# Recognition of a Micromonosporaceae PH domain-containing protein by a minibinder

The target is a PH domain-containing protein from Micromonosporaceae.

Target sequence: MATVTVTGDLIDIRFSGWERLWTGRERFALPTGAVRHAAGVPDPLRLARGARRGYAVSGFAKIGVWGLFGGPRQLVAARRGEPGLHLVLDRAAAGGEFDEVVLSTPAGPALAEAIGRATAAGA

Starting minibinder: SNYRNAVRRQAQKVKAFARKLGANFSFGIAADEDEEAVEFDLPVEAILFPMIEAMSMMKDYAKNDPEKYAEAARILRDMKALQ

A model of the two together, with the target as the first chain:
Amino acid sequence: MATVTVTGDLIDIRFSGWERLWTGRERFALPTGAVRHAAGVPDPLRLARGARRGYAVSGFAKIGVWGLFGGPRQLVAARRGEPGLHLVLDRAAAGGEFDEVVLSTPAGPALAEAIGRATAAGA
Amino acid sequence: SNYRNAVRRQAQKVKAFARKLGANFSFGIAADEDEEAVEFDLPVEAILFPMIEAMSMMKDYAKNDPEKYAEAARILRDMKALQ
């Protein structure tokens, strides 16, 4: 299960266990200034779209990278039955790899608010 | 090896069971939701551990269907024995 922490102007996302084998990393960190939009979402599974390199069970779980050949390139770790966090990114400012992050996390709404506050403070 | 082959056999059972629930189970590269994935040469753990988690979720989903629940429990037990 991915964990998200927001400390000052840094968003730190860590993938645990076998998740990192599909996401290709243990950690994805970005400045809050790289976030164009952050939202808590009720069903993060629905946000993952397009061609993928990943692990998927329809309606239950999606882990990996979506949008490989068109549309937004998404870093995804999403599961059934949990609310989540959706981040829309400035790709270059976020390290050049991803346009979006889609995660299941119970704290998604609170994290979206914290990221929004941090982005406003830094502006 | 016998271990890799055993994990692959469980993957087929997981795939078949998912289809009974109307779900598609896949790992690797796929062009869209319904396309068969092209698999990578990944560590067996990258396949086995997500399958155990997925079967646990599908078993819970099937909790009101005794036949499917029992089938899922058997598949999950067999996979955990491979750990």
């Amino acid at each position: 299960m991915a964990t998200v922490t927001v400390t000052g102007d840094l968003i730190d996302i860590r993938f645990s266990g076998w998740e990192r084998l599909w996401t290709g990393r243990e950690r994805f960190a970005l400045p809050t200034g790289a976030v164009r939009h952050a939202a808590g979402v009720p069903d993060p599974l629905r946000l993952a779209r397009g061609a993928r390199r990943g692990y998927a069970v329809s309606g239950f779980a999606k882990i990996g990278v979506w949008g490989l050949f068109g549309g937004p390139r998404q870093l995804v770790a999403a599961r059934r039955g949990e609310p989540g966090l959706h981040l829309v990114l400035d790709r270059a400012a976020a390290g050049g790899e991803f346009d979006e992050v889609v995660l299941s996390t119970p704290a998604g709404p609170a994290l979206a608010e914290a990221i929004g506050r941090a982005t406003a403070a830094g502006a | 090896s016998n271990y890799r082959n055993a994990v692959r056999r469980q993957a087929q059972k997981v795939k078949a069971f998912a289809r009974k629930l109307g779900a598609n189970f896949s790992f690797g590269i796929a062009a869209d939701e319904d396309e068969e994935a092209v698999e990578f040469d990944l560590p067996v753990e990258a396949i086995l551990f997500p399958m155990i988690e997925a079967m646990s979720m599908m078993k819970d989903y099937a909790k009101n269907d005794p036949e499917k629940y029992a089938e899922a429990a058997r598949i999950l037990r067999d996979m955990k024995a491979l750990q």

All structures here are computer models, and every effect on binding is predicted from them rather than measured.

## The binder's loops

The first trial applies A23I/G28T to the starting design, and predicted binding is far weaker. In the parent, binder Ala23 rests against target Ser58 and Phe60, while binder Gly28 forms a main-chain hydrogen bond with target Gly54. The variant has no reliable pose. Both substitutions put β-branched side chains at the ends of a short strand that pairs with the target, so crowding is plausible, but neither can be blamed individually. The starting design remains the parent.

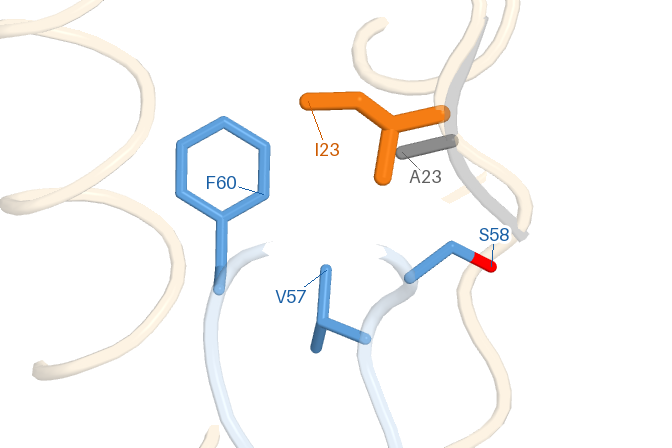
A23I, with the variant laid onto the parent's pose near target Val57, Ser58 and Phe60, showing the old side chain in gray, the new one in orange and target residues in blue. Each close-up shows one of several predicted models, with close polar atoms joined by dashes; some don't hold up in repeat predictions, and the text doesn't count them.

With N64D, the modelled interface improves. Neither asparagine nor aspartate at this binder loop position makes steady contact with the target. Elsewhere, the backbone of binder Met51 gains a hydrogen bond to target Tyr55, and binder Ala23 loses its packing on target Ser58. These distant shifts do not clearly explain the gain. N64D is carried forward.

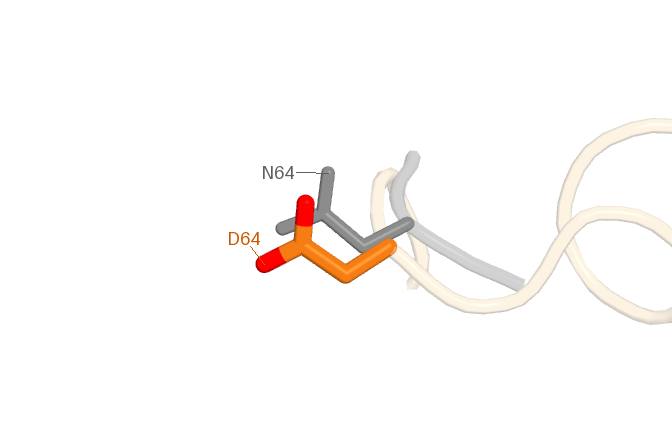
N64D, with no target residue near enough to be drawn.

The next trial, L42Q, outperforms the parent in silico. Binder Leu42 lies in a loop against target Trp22, and glutamine preserves that packing. A main-chain hydrogen bond appears between binder Ala31 and target Ala51, while the one from the backbone of binder Asp32 to target Arg52 disappears. Glutamine may suit this site because its methylene groups can cover an aromatic ring while its amide remains available for hydrogen bonding. The substitution joins the parent.

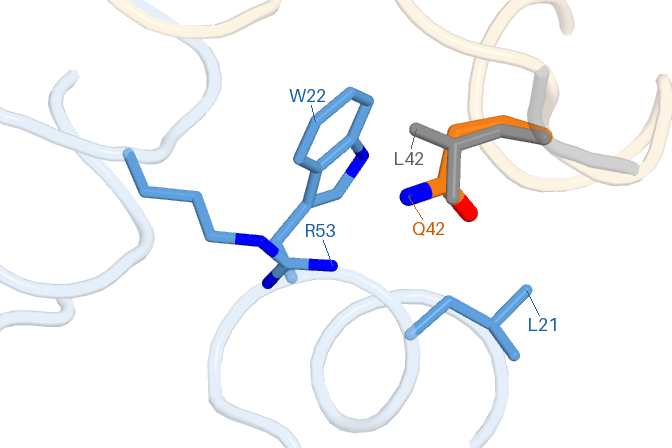
L42Q beside target Leu21, Trp22 and Arg53.

## The helix face and the tryptophan patch

E53R/A54G has a strongly negative predicted effect. Binder Glu53, in the second helix, packs against target Arg79 and forms a salt bridge with it, while binder Ala54 only grazes target Tyr55 and Val57. The variant cannot be placed on the target with confidence. Arginine would set one positive charge against another, and glycine tends to destabilize a helix, so either could contribute. The pair is discarded.

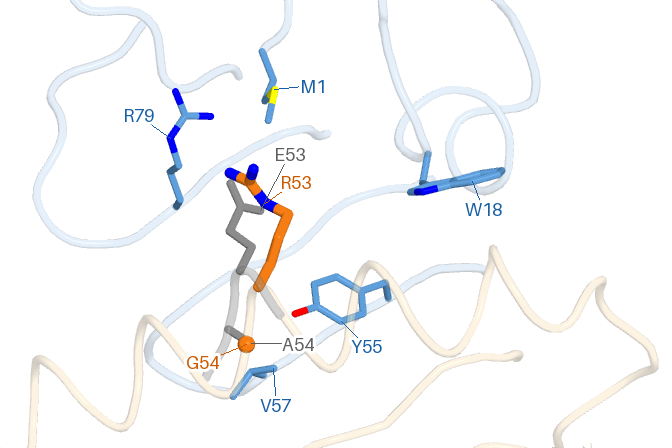
E53R/A54G with target Trp18, Tyr55, Val57 and Arg79.

On introducing A46P, the modelled interface deteriorates sharply. Binder Ala46, early in the same helix, packs on target Leu21 and Trp22 and hydrogen-bonds to Trp22 through its backbone. Proline retains only the Leu21 contact. Binder Pro43 also comes away from target Leu21, and binder Glu53 shifts its packing from target Arg79 to Trp18. The helix seems to need the close seating against the tryptophan that alanine allows, and Ala46 stays.

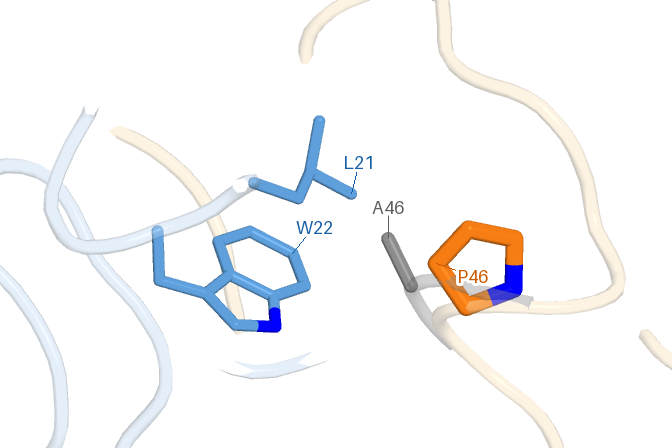
A46P next to target Leu21 and Trp22.

Predicted binding is stronger with F40V. The phenylalanine in this binder loop touches target Trp22 and Arg53, whereas valine touches only Trp22. Binder Gln42 meanwhile gains packing on target Leu21. A smaller hydrophobic side chain may let the loop settle more closely against the target's helix, which would outweigh the lost contact. F40V is kept.

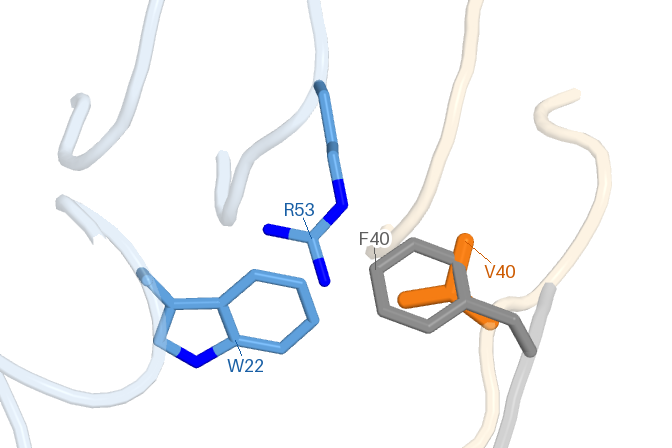
F40V near target Trp22 and Arg53.

A54V leaves predicted binding essentially unchanged. Where binder Ala54 merely brushes target Tyr55 and Val57, valine packs properly against Val57. However, the backbone of binder Pro50 loses its hydrogen bond to target Tyr55. The added hydrophobic contact and the lost bond may offset each other, and the parent keeps alanine.

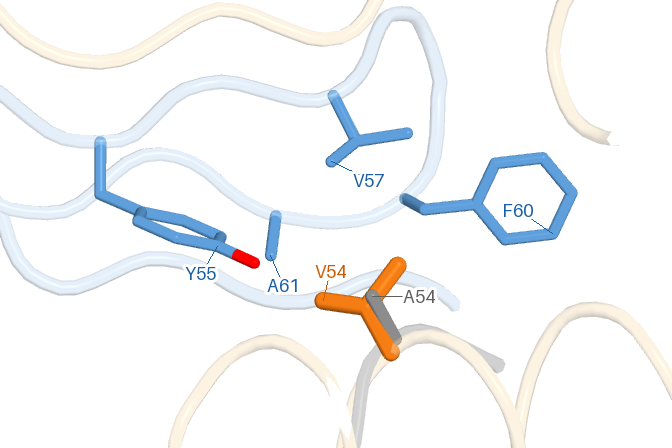
A54V among target Tyr55, Val57, Phe60 and Ala61.

## Polar and aromatic contacts across the loops and helix

The predicted effect of A31G is neutral. Binder Ala31 makes a main-chain hydrogen bond with target Ala51, while glycine only skims target Gly50 and Ala51. That bond, made between two loops, therefore appears dispensable. The substitution is not adopted.

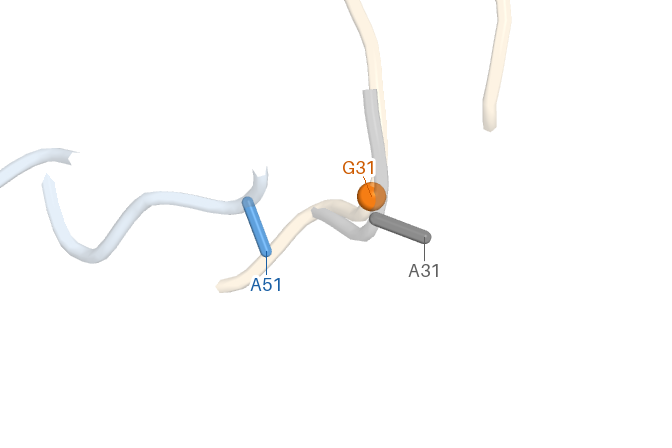
A31G beside target Ala51.

M51E underperforms the parent in silico by a wide margin. Binder Met51 belongs to the second helix and hydrogen-bonds to target Tyr55 through its backbone, and with glutamate no dependable pose emerges. Glutamate has the same backbone groups, so that bond alone does not explain the result. One possibility is that methionine supports the binder's own hydrophobic packing, where a charge would be costly. Met51 is retained.

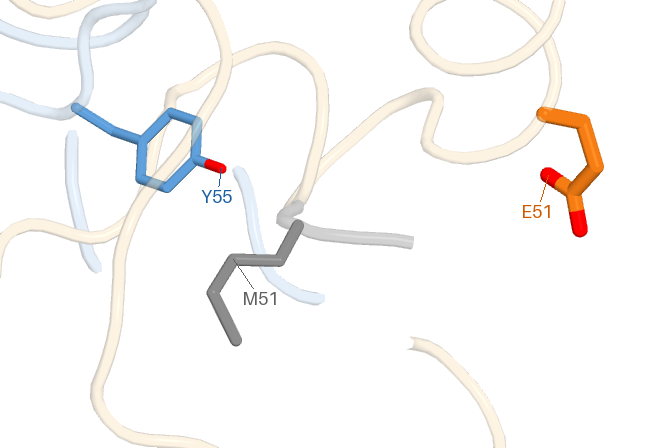
M51E, with the variant superimposed on the parent's pose near target Tyr55.

With E33D, the modelled interface neither improves nor deteriorates appreciably. Binder Glu33 reaches from a loop to pack on target Ser58 and form a salt bridge with target Lys62. The shorter aspartate gives up the packing but keeps the salt bridge, suggesting that either acid fits here. The parent continues with glutamate.

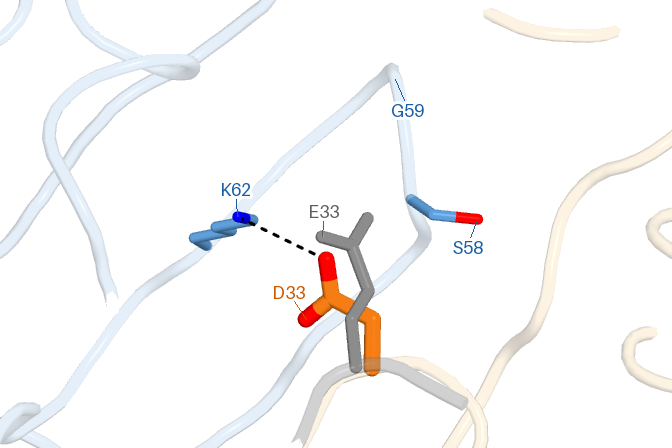
E33D with target Ser58, Gly59 and Lys62.

For P50T/E53N, predicted binding is much weaker. Binder Pro50 packs on target Trp18 and Tyr55, with a backbone hydrogen bond to Tyr55. Threonine keeps the packing and loses that bond, adding both packing and a hydrogen bond with target Trp22. Asparagine at binder position 53 lies against target Trp18 and no longer pairs with target Arg79.

The hydrogen bonds from binder Gln42 to the backbone of target Leu21, and from the backbone of binder Ala46 to target Trp22, also vanish. The new contacts do not appear to compensate for the displaced ones, though the two substitutions cannot be judged separately. Neither is kept.

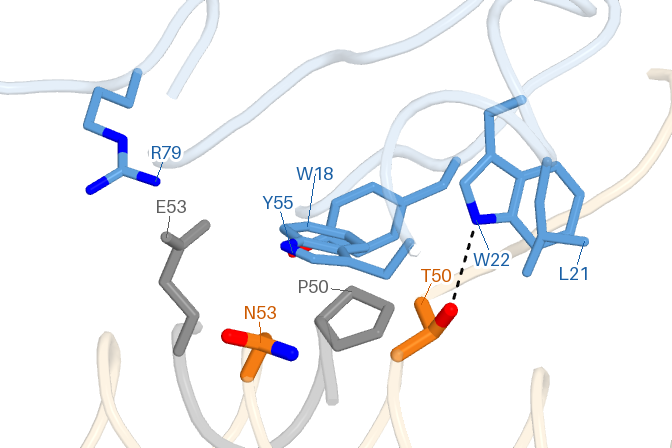
P50T/E53N among target Trp18, Leu21, Trp22, Tyr55 and Arg79.

E33R/M57D has a negative predicted effect. Arginine at binder position 33 makes no steady target contact, forfeiting the Lys62 salt bridge and Ser58 packing. In the binder's helix, Asp57 still packs on target Phe60, as methionine does, and adds a salt bridge to target Arg79. Binder Glu53 moves its packing from Arg79 to target Trp18, and binder Asp32 comes to rest on target Gly50. The cost could arise from a positive charge near the lysine, from a carboxylate beside the phenyl ring, or from both. The parent stands.

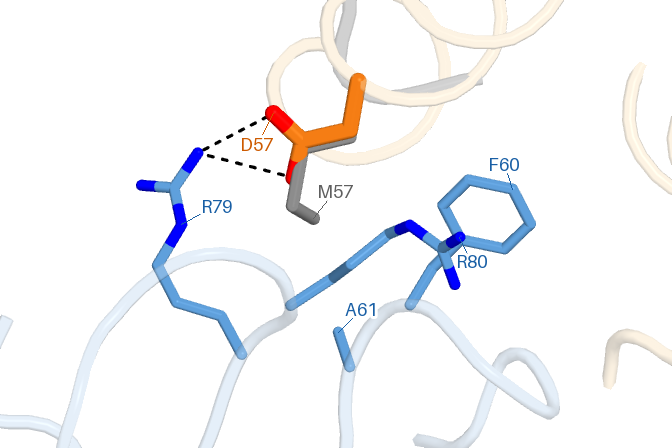
M57D near target Phe60, Ala61, Arg79 and Arg80.

N24Q performs on a par with the parent in silico. Binder Asn24, just before the strand, hydrogen-bonds to target Ser58 through its backbone, and glutamine reproduces this pattern. Since the main chain makes these bonds, a slightly longer side chain probably matters little. Asn24 remains.

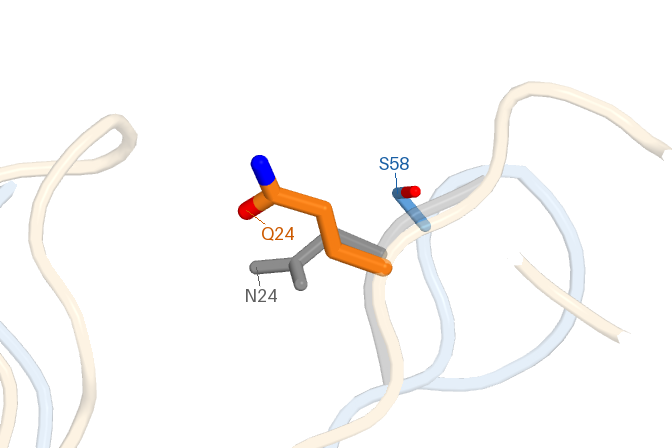
N24Q beside target Ser58.

The modelled interface deteriorates markedly with A46E. Glutamate still touches target Leu21 but loses both the packing and the backbone hydrogen bond that binder Ala46 makes with target Trp22. Binder Gln42 loses its bond to the target Leu21 backbone, and binder Glu53 gains contact with target Trp18. Proline and glutamate are chemically very different, yet both break the same Trp22 contacts, which suggests a snug site suited to alanine. The substitution is dropped.

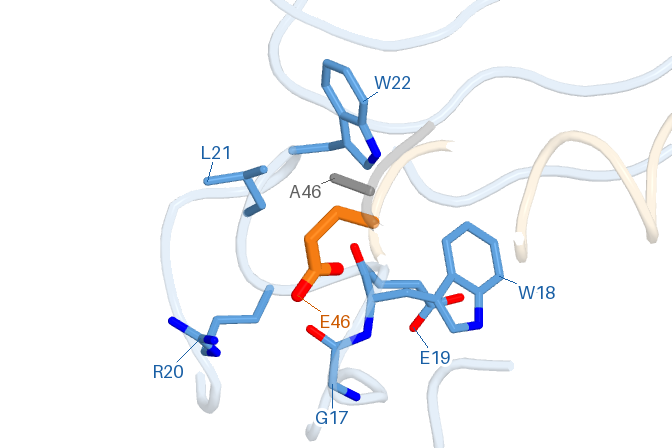
A46E alongside the target segment from Gly17 to Trp22, including Trp18 and Leu21.

## The paired strand and its surroundings

F25M/F49Y gives stronger predicted binding. Methionine at position 25 of the binder's strand packs on target Tyr55 and Val57, just as phenylalanine does. Tyrosine at position 49 of the binder's helix likewise preserves the packing on target Trp18. A flexible methionine might fit the strand surface more easily, and a tyrosine hydroxyl might suit a partly exposed ring, but the unchanged contacts neither explain the gain nor assign it to one substitution. Both enter the parent.

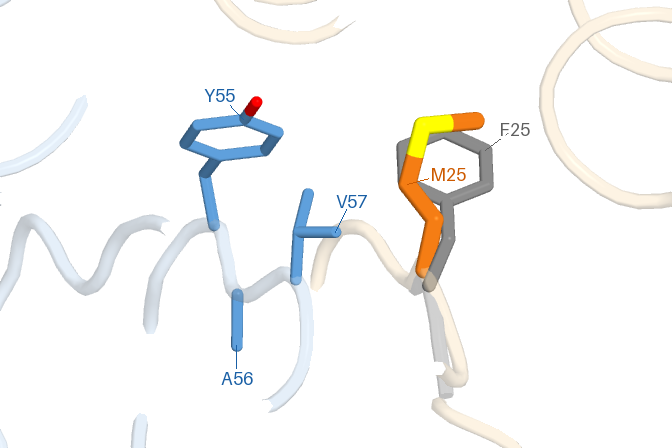
F25M against target Tyr55, Ala56 and Val57.

D32G makes no appreciable difference to predicted binding. Binder Asp32 has only a glancing contact with target Arg52, and glycine has an equally slight one with target Gly50. Binder Ala30 gains packing on target Arg52. The aspartate side chain seems to contribute little, but removing it brings no advantage, so the parent is unchanged.

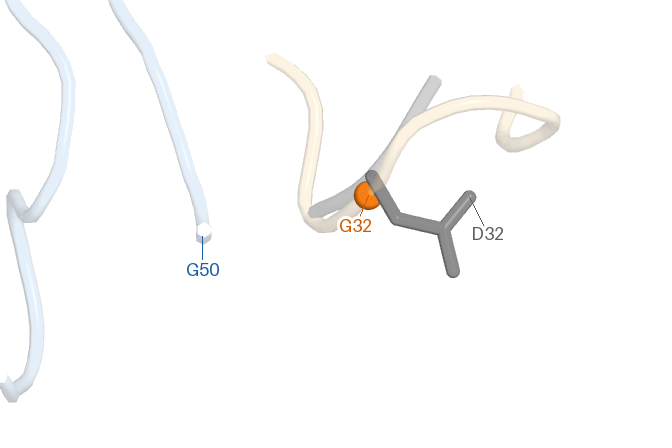
D32G near target Gly50.

After A30V, the modelled interface is about as favorable as before. Valine keeps the main-chain hydrogen bond that binder Ala30 makes with target Arg52 and adds packing on that residue, while binder Ala31 reaches target Phe69. In exchange, binder Ala23 loses its packing on target Ser58, binder Ser26 its backbone bond to target Arg52, and binder Glu33 its salt bridge with target Lys62. Gains and losses apparently balance, and Ala30 stays.

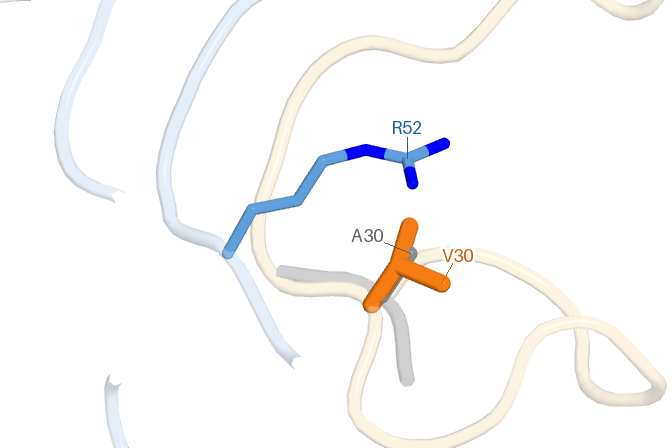
A30V beside target Arg52.

A23S has a negligible predicted effect. Serine retains the packing of binder Ala23 on target Ser58 and Phe60 and adds a hydrogen bond to the Ser58 backbone. A hydroxyl must shed water to form such a bond, which may be why there is no net benefit. The position tolerates either small residue, and alanine is retained.

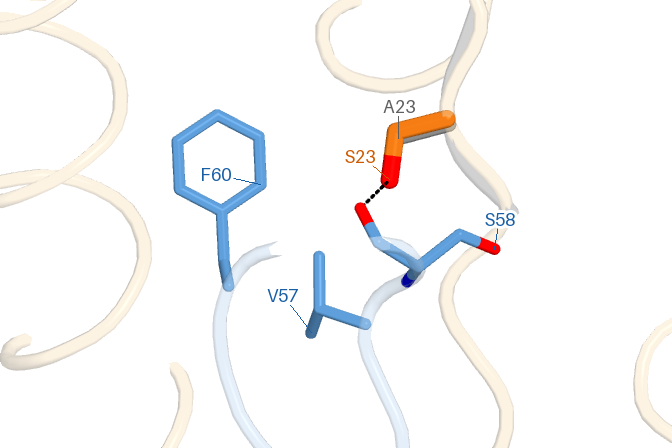
A23S with target Val57, Ser58 and Phe60.

M25H roughly matches the parent in silico. Histidine packs on target Tyr55 and Val57, like binder Met25, and also hydrogen-bonds to Tyr55. Binder Leu21 gains contact with target Phe60, and binder Met51 and Ala54 with target Tyr55. Against this, binder Pro50 loses its backbone bond to target Tyr55, and binder Glu53 its packing on target Arg79. The site seems to accept a polar ring by rearranging its contacts, without an overall gain. Methionine is kept.

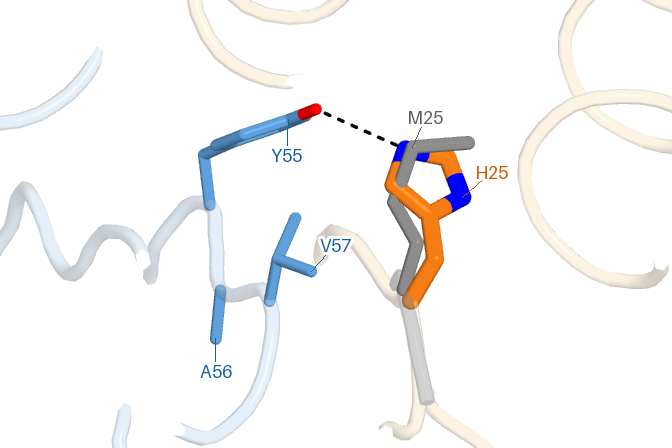
M25H against target Tyr55, Ala56 and Val57.

## The assembled interface

The best design overall carries F25M/F40V/L42Q/F49Y/N64D. Its predicted binding is far stronger than that of the starting design, and its interface is modelled with confidence.

Final minibinder: SNYRNAVRRQAQKVKAFARKLGANMSFGIAADEDEEAVEVDQPVEAILYPMIEAMSMMKDYAKDDPEKYAEAARILRDMKALQ

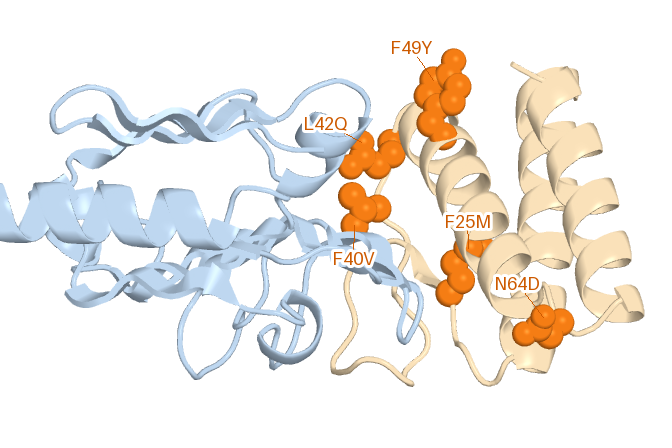
The whole final complex, with the target in pale blue, the binder in pale orange and side chains that differ from the start as orange spheres.

The predictions favor a binder that pairs its backbone with the target's exposed strand and lays a helix over the adjoining aromatic residues. Binder Asn24, Ser26, Gly28 and Ala30 make main-chain hydrogen bonds with target Ser58, Ala56, Gly54 and Arg52, respectively. Along this stretch, binder position 25 needs to cover target Tyr55 and Val57, as methionine, phenylalanine and histidine all do, while binder Phe27 packs on target Trp22 and Tyr55. Small residues at binder positions 23 and 28 are the safer choice, although branched ones were tested there only together.

Around target Trp18, Leu21 and Trp22, the models favor valine at binder position 40, glutamine at 42 and especially alanine at 46, accompanied by an aromatic ring at 49 and proline at 50. Farther along the helix, binder Met57, Met58 and Tyr61 cover target Phe60. An acid at binder position 53 complements target Arg79, and both variants that remove it fare far worse, though each carries a second substitution. Either acid at binder position 33 pairs with target Lys62, in a bridge that appears less essential. Aspartate is favored at binder position 64 despite making no steady target contact.

The predictions argue against proline or glutamate at binder position 46 and glutamate at 51 and, more tentatively, against arginine opposite target Lys62 or Arg79. They give little reward for an extra hydrogen bond or packing contact on its own, particularly when it displaces existing ones.